Student: Which surface of the target, an Archease domain-containing protein from a Caldisericota bacterium, does this nanobody cover?

Target: MPIEEIKHTADIGIKVTGNSIEEVFSEAAKGVVNVAIEGKVEGDEEVHSFEFNGDTKEDLLVEWLNEVLYFLYEKGLVFKNLKKIVFVGEKVMIEAKFLKPENINYLLEIKSATYHNLKIEEKGKGFEVTVIFDT

Starting nanobody: QVQLVESGGGLVQAGGSLRLSCAASGFDSSDYIMAWYRQAPGKEREWVAAIVSINGKTRYADSVKGRFTISRDNAKNTVYLQMNSLKPEDTAVYYCNVKLFSIFEPIKRYWGQGTQVTVSA

Predicted complex (target, then binder):
């Protein structure tokens, strides 16, 4: 097979830090948007609510980021900030603000957040995680 | 220390062309996005074009599509903006920008000092 038919998809990794797990979720969503698009994002604000179930904080983070990506590419809604995030047992409940711009300058097609080497680690007074995305 | 130095600006008549350069230094990451922004007098800075390091994909603001081309020379870590069919409304200070992302540190954004482009009627 020609090498052009068997191309390595370039994965993208971002490092995220926060003073809390909650901040890590917010900063991770901001980070993936920052990588995926360019230019000023203006538009009407929409508030959306989410609930995810998972055995670990890492499971919940992947669920959250994949929903952020779904909103970005399938609904044209750009994550802006968290309004509320609450962890209860094996659930996370999120209320988040999104922007609905007339157009989005997509730089990359990010398909999903992955579990590759995914671990939220406590470092000093805060937390960090590296998230690898399939592109 | 990351540095971005723009050059190639100047005065040109409408319909003319200019080529801007942005020489980047001080980072080792292979994962970055370089972009051009511009700011006209009394206006907010606006995005013009971007190029993604990992796949070479380019994107343009609607106002410049078909007239401007962004490209890069990896050997010199330099990004170019070829500006053709220039219009008076393209008059602005043009800024180069880089977003660096990696598994080792959070995303950081750096700006150059800008280069003036003036397009006369």
């Amino acid at each position: 097979m020609p090498i052009e038919e068997i191309k390595h998809t370039a994965d993208i990794g971002i490092k995220v830090t926060g003073n809390s797990i909650e901040e890590v979720f917010s900063e991770a969503a901001k980070g993936v948007v920052n990588v995926a698009i360019e230019g000023k994002v203006e538009g009407d604000e929409e508030v959306h609510s989410f609930e995810f179930n998972g055995d670990t904080k890492e499971d919940l983070l992947v669920e959250w980021l994949n929903e952020v990506l779904y909103f970005l590419y399938e609904k044209g809604l750009v994550f802006k900030n968290l309004k509320k995030i609450v962890f209860v047992g094996e659930k996370v409940m999120i209320e988040a603000k999104f922007l609905k711009p007339e157009n989005i300058n997509y730089l990359l097609e990010i398909k999903s957040a992955t579990y590759h080497n995914l671990k939220i680690e406590e470092k000093g007074k805060g937390f960090e995680v590296t998230v690898i995305f399939d592109t | 220390q990351v540095q971005l130095v723009e050059s190639g600006g100047g005065l040109v008549q409408a319909g003319g062309s200019l080529r801007l350069s942005c020489a980047a230094s001080g980072f080792d990451s292979s994962d970055y996005i370089m972009a051009w922004y511009r700011q006209a007098p009394g206006k907010e800075r606006e995005w013009v074009a971007a190029i993604v390091s990992i796949n070479g994909k380019t994107r343009y603001a609607d106002s410049v599509k078909g007239r401007f081309t962004i490209s890069r020379d990896n050997a010199k870590n330099t990004v170019y903006l070829q500006m053709n069919s220039l219009k008076p409304e393209d008059t602005a200070v043009y800024y180069c920008n880089v977003k660096l992302f990696s598994i080792f540190e959070p995303i950081k954004r750096y700006w150059g000092q800008g280069t003036q482009v003036t397009v006369s009627a």

Tutor: Numbering each chain sequentially, it covers the target's strand from Ile12 to Lys15, a helix bearing Asn34 and Val35, and loops around Glu38 and Leu107. All structures and outcomes here are computed, not measured, with each effect judged from a predicted interface.

Student: Following the nanobody edit Ile107→Val, how does binding compare with the starting design?

Tutor: It is predicted to be worse, so the start remains the current lead. In CDR3, isoleucine rests against target Gly31 and Asn34, whereas the shorter valine only grazes Ile14, Asn34 and Val35, apparently lacking reach in this setting.

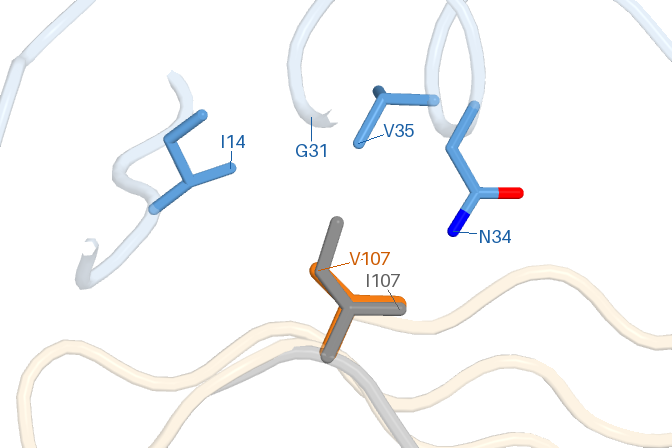
Ile107→Val beside target Gly31, Asn34 and Val35, with the old side chain gray, the new one orange and target residues blue. Throughout, dashed lines are the polar contacts of just the one model drawn; only those that persist from model to model count as bonds in the text.

Student: Does Lys57→Thr sacrifice binding strength?

Tutor: No, predicted strength improves, and this candidate becomes the current lead. Both CDR2 side chains merely brush target Leu107, so the local contacts don't explain it, though binder Ile33 gains packing against target Val35.

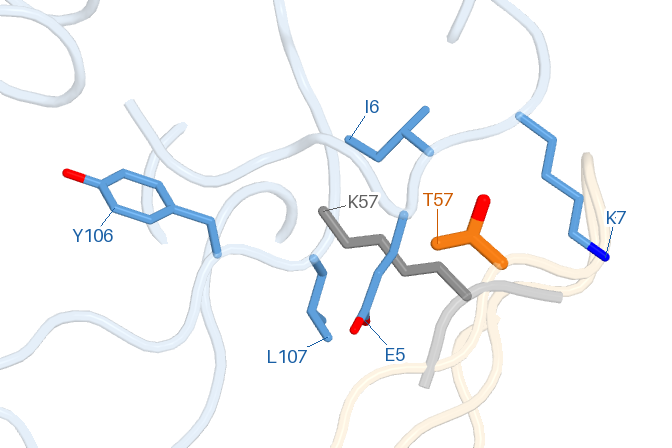
Lys57→Thr near target Tyr106 and Leu107.

Student: With Ile54→Leu and Ile107→Asn, would the complex be more or less stable?

Tutor: Much less stable, by prediction, so both are dropped. The isoleucines contact target Ile12 from CDR2 and the helix from CDR3, but the candidate has no reliable placement. Either the changed branching or the new polar amide could be responsible.

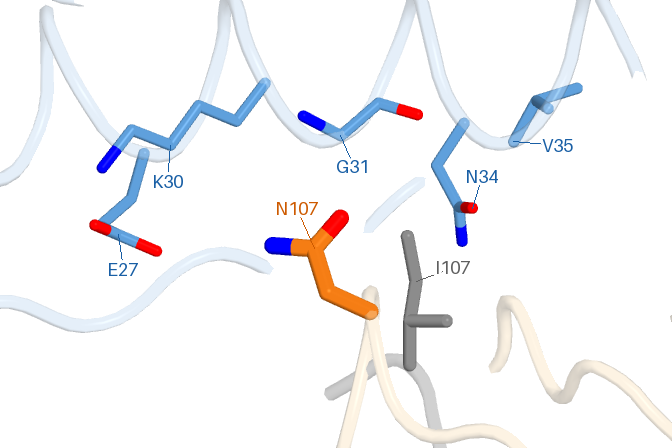
Ile107→Asn near target Gly31, Asn34 and Val35.

Student: Is the candidate with Ser102→Asn and Ile107→Phe worse at binding than the current lead?

Tutor: Yes, far worse in the prediction, and neither stays. Phenylalanine keeps the helix contacts, but CDR3 position 102 loses its backbone hydrogen bond with target Lys15, and binder Ile103 releases target Gly13 and Thr130. Either edit might disturb the loop.

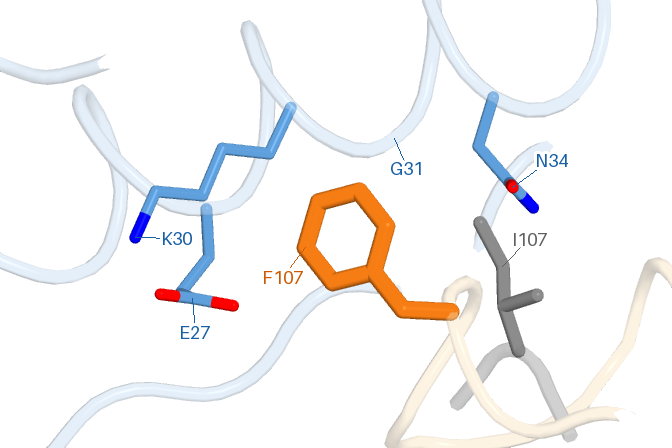
Ile107→Phe near target Gly31 and Asn34, with the old binder overlaid on the new pose.

Student: How does binding compare after Ile54→Arg and Phe101→Trp?

Tutor: It is predicted to be better, and both carry forward. Arg54 trades packing on target Ile12 for hydrogen bonds to the backbone of Thr9 and Asp11, which suits its long reach and many donors. In CDR3, the larger ring keeps target Val35 and exchanges Ile12 for Leu108. Some packing elsewhere disappears, including binder Ile107 against target Gly31. This candidate cannot apportion the credit.

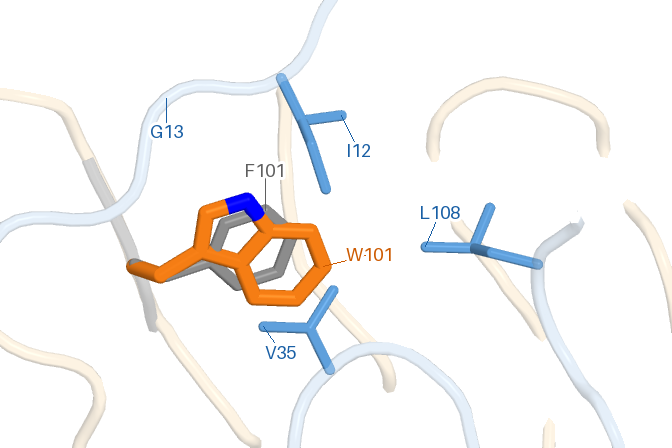
Phe101→Trp among target Ile12, Val35 and Leu108.

Student: Do Val52→Leu and Leu100→Ile cost binding strength?

Tutor: No, computed strength improves, and both join the current lead. CDR2 position 52 keeps target Leu107 but loses Leu108, while CDR3 position 100 makes no lasting contact either way. The contacts leave this gain unexplained.

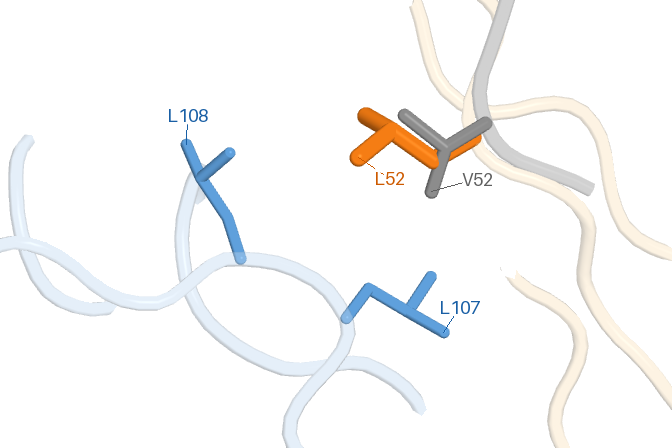
Val52→Leu beside target Leu107 and Leu108.

Student: Would Ser102→Tyr make the complex more or less stable?

Tutor: Much less stable in the model, so serine stays. The backbone bond with target Lys15 disappears and the nanobody shifts, leaving tyrosine skimming target Ala10 and Asp11. Binder Ala35 and Ala50 also leave target Glu38. Serine may support the loop shape needed for backbone pairing.

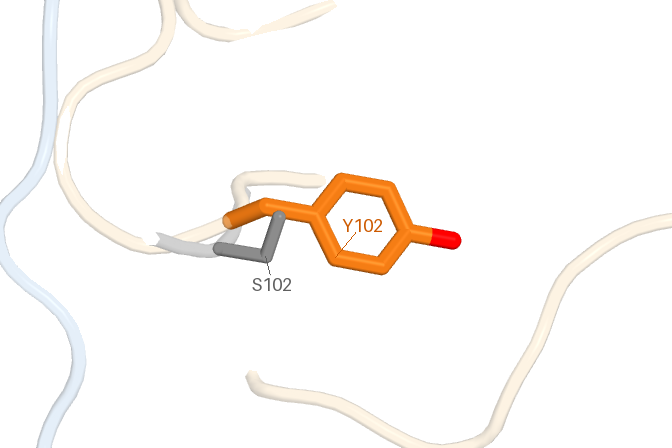
Ser102→Tyr, with the old binder overlaid on the new pose.

Student: Does the candidate with Arg54→Lys and Lys99→Tyr bind worse?

Tutor: Yes, it is predicted to be far worse and is discarded. In the current lead, Arg54 bonds to the backbone of target Ala10 and Asp11. CDR3's Lys99 bonds to target Asn34 and the Ile37 backbone and forms a salt bridge with Glu38. Uncharged tyrosine cannot make that bridge, but with two edits and no trustworthy pose, the cause is uncertain.

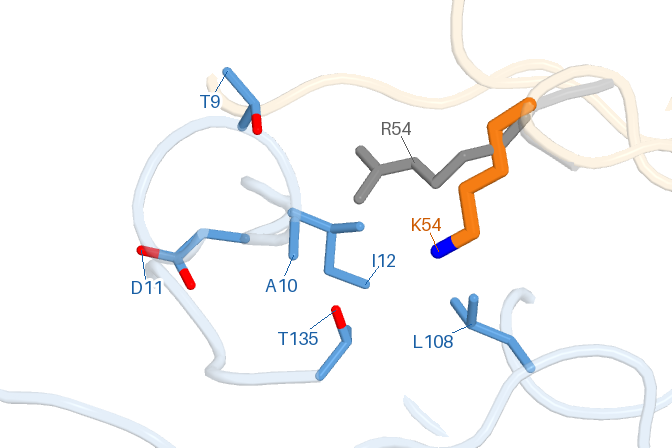
Arg54→Lys near target Ala10 and Asp11, with the variant overlaid on the earlier pose.

Student: Following Asn55→Asp and Phe104→Glu, how does the nanobody compare?

Tutor: Predicted binding is comparable, and neither is adopted. CDR2 position 55 has no persistent contact before or after. CDR3 position 104 bonds to target Lys15 through its own backbone, which glutamate does too.

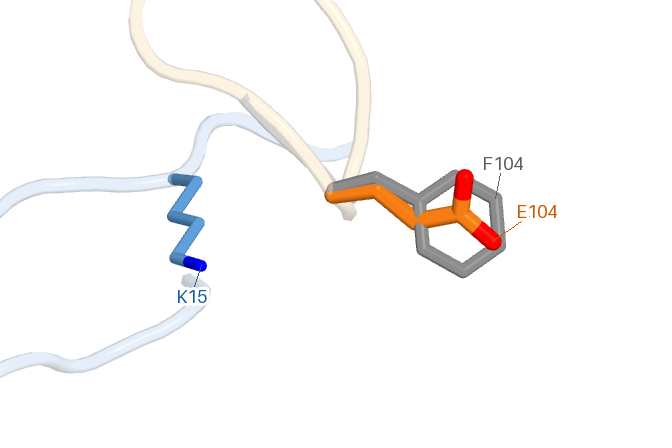
Phe104→Glu beside target Lys15.

Student: Do Asp31→Thr and Ile107→Val sacrifice strength?

Tutor: No, predicted strength is preserved, though the current lead stands. CDR1 position 31 stays out of steady contact, and valine retains isoleucine's packing on target Asn34 and Val35. Binder Arg54 swaps a bond to target Asp11 for one to Thr135.

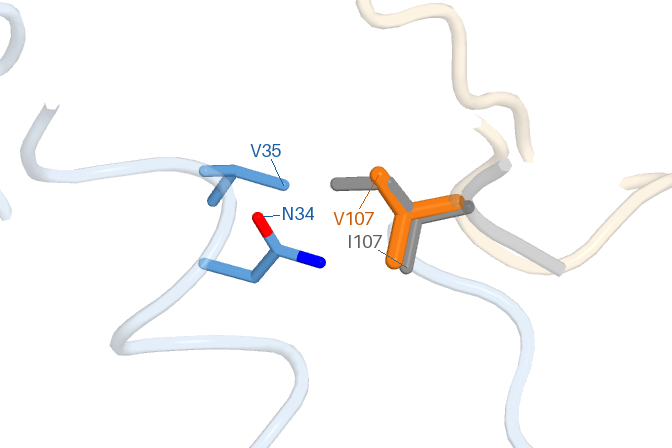
Ile107→Val beside target Asn34 and Val35.

Student: With Ile107→Val alone in the current lead, is the complex more or less stable?

Tutor: About equally stable, as modelled, and isoleucine stays. Both side chains contact target Asn34 and Val35. The same edit hurts the starting design, where isoleucine also reaches target Gly31, so its extra carbon seems to matter only in some surroundings.

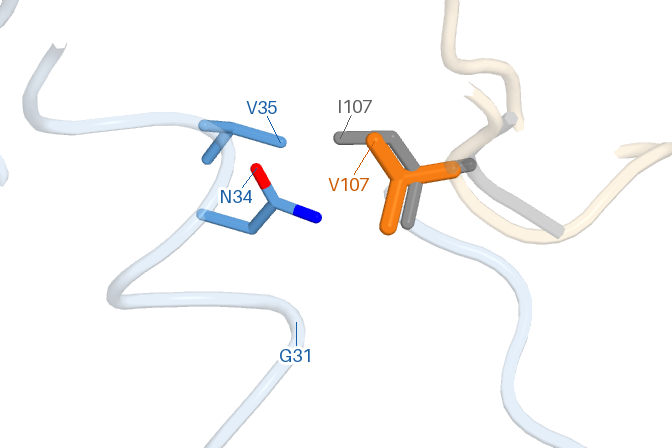
Ile107→Val near target Gly31, Asn34 and Val35.

Student: Is the candidate with Trp101→Thr and Pro106→Tyr a worse binder?

Tutor: Yes, it is expected to be far worse, and neither is kept. Tryptophan covers target Val35 and proline lies against target Lys15, but the candidate finds no convincing pose. Losing either the large ring or proline's restraint on CDR3 could explain that.

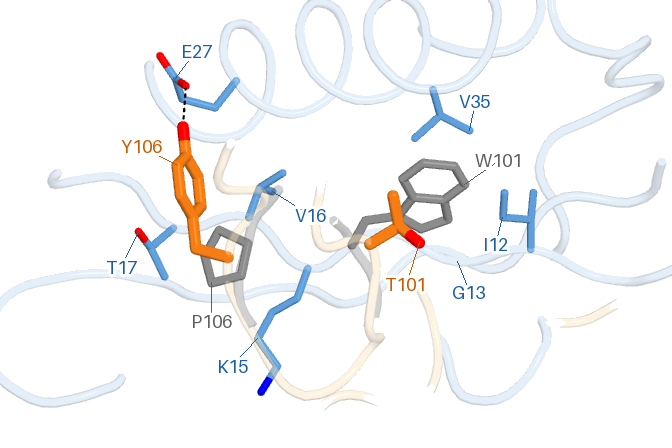
Trp101→Thr and Pro106→Tyr near target Ile12, Lys15 and Val35.

Student: How does binding compare following Arg59→Asn and Lys99→Arg?

Tutor: It is far worse by prediction, so both are rejected. In CDR2, the shorter asparagine keeps target Asn105 and the bond to Tyr106's backbone, but stops packing against Tyr106 and Leu107. Arg99 keeps the salt bridge with target Glu38 and the bonds to the target backbone, yet loses the additional bond to Asn34. Either loss could matter, even with the salt bridge intact.

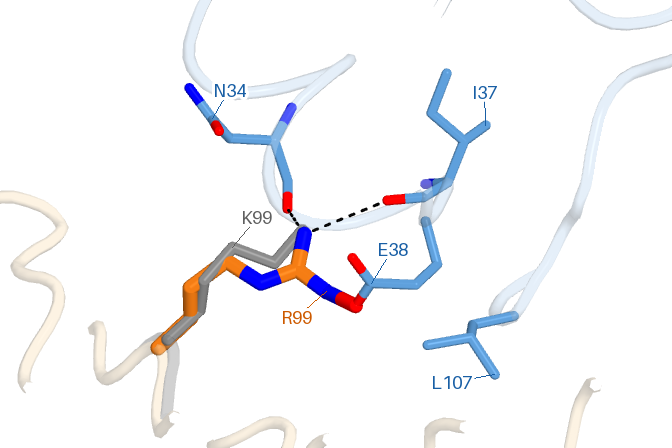
Lys99→Arg among target Asn34, Ile37 and Glu38.

Student: Do Ile33→Glu and Ile107→Lys give up binding strength?

Tutor: Yes, a great deal of predicted strength, and neither carries forward. CDR1's Ile33 sits against target Leu107, and binder Ile107 against target Asn34 and Val35. No dependable pose emerges, plausibly because charges fit poorly against nonpolar side chains, though the two effects cannot be separated.

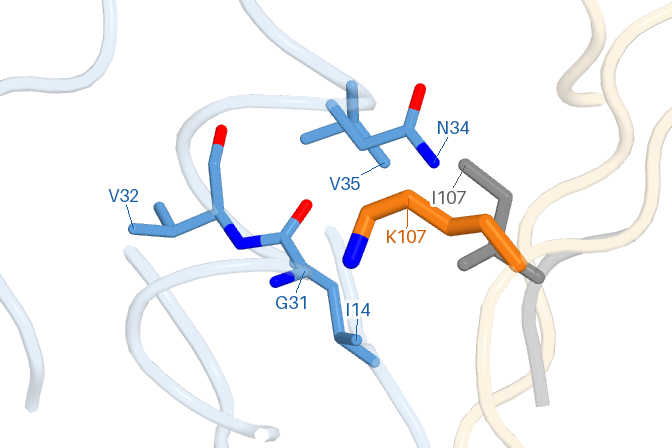
Ile107→Lys near target Asn34 and Val35, with the variant overlaid on the earlier pose.

Student: Would Trp101→Phe leave the complex more or less stable?

Tutor: Much less stable, as computed, so tryptophan stays. Phenylalanine keeps target Val35 and regains Ile12, but binder Ala35 and Ala50 lose target Glu38, and binder Ile107 loses target Val35. This lone reversal shows that tryptophan matters in the current lead, perhaps because its bulk seats the surrounding interface.

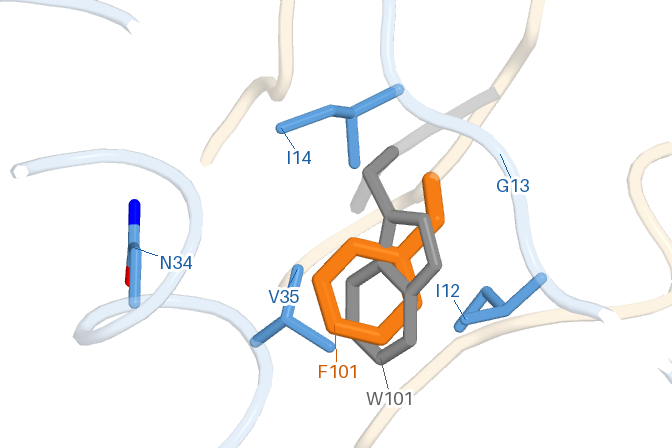
Trp101→Phe near target Ile12 and Val35.

Student: Is the Lys108→Gln candidate worse at binding?

Tutor: No, the two are comparable in the prediction, and lysine remains. Neither side chain at this CDR3 position holds a target contact, which probably makes its charge dispensable.

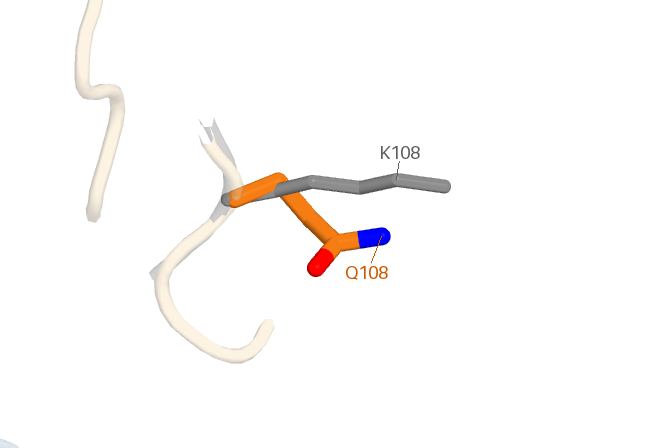
Lys108→Gln, with no target residue close enough to draw.

Student: Following Ser102→Ala, how does binding compare?

Tutor: It is predicted to be far worse, so serine is retained. The backbone bond with target Lys15 vanishes and the nanobody shifts, with alanine only grazing target Ala10 and Asp11. New contacts with target Ile12 and Asn34 don't offset the losses, which include packing on Glu38. Since alanine and tyrosine both fare badly, bulk alone is no explanation, and serine's well-placed hydroxyl may help shape the loop.

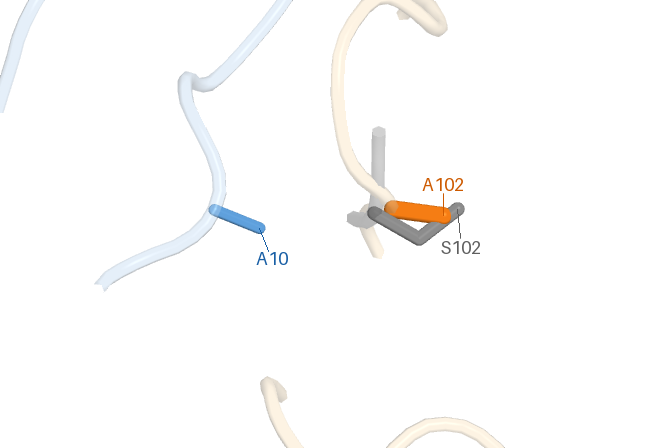
Ser102→Ala near target Ala10, with the old binder overlaid on the new pose.

Student: Which design is best overall?

Tutor: The one carrying Val52→Leu, Ile54→Arg, Lys57→Thr, Leu100→Ile and Phe101→Trp. It has a confidently modelled interface and is predicted to bind far better than the start.

Final nanobody: QVQLVESGGGLVQAGGSLRLSCAASGFDSSDYIMAWYRQAPGKEREWVAAILSRNGTTRYADSVKGRFTISRDNAKNTVYLQMNSLKPEDTAVYYCNVKIWSIFEPIKRYWGQGTQVTVSA

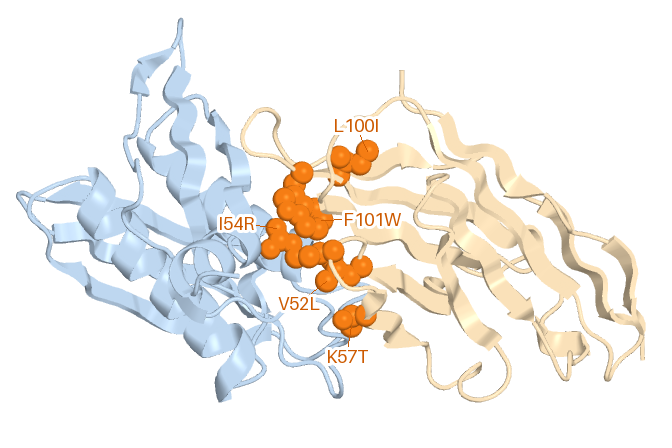
The final complex, with the target pale blue, the binder pale orange and changed side chains as orange spheres.

Student: What does this target want from a binder?

Tutor: The predictions favor a CDR3 whose backbone pairs with target Lys15, with serine at binder position 102, and a large tryptophan at 101 over target Val35. The best design surrounds target Glu38 with binder Lys99, Arg109 and Tyr37, and covers target Leu107 with nonpolar Ile33, Ala50 and Leu52. Its Arg54 and Arg59 reach the target backbone, while isoleucine or valine suits position 107. Evidence for Ile33, Leu52, Lys99 and both CDR2 arginines comes from paired edits, and Tyr37, Ala50 and Arg109 are never varied.

Binder positions 31, 55, 104 and 108 appear tolerant. The predictions argue against replacing Ser102 or shrinking Trp101 and, more tentatively, against altering Lys99 or putting charges on the nonpolar contacts at 33 and 107.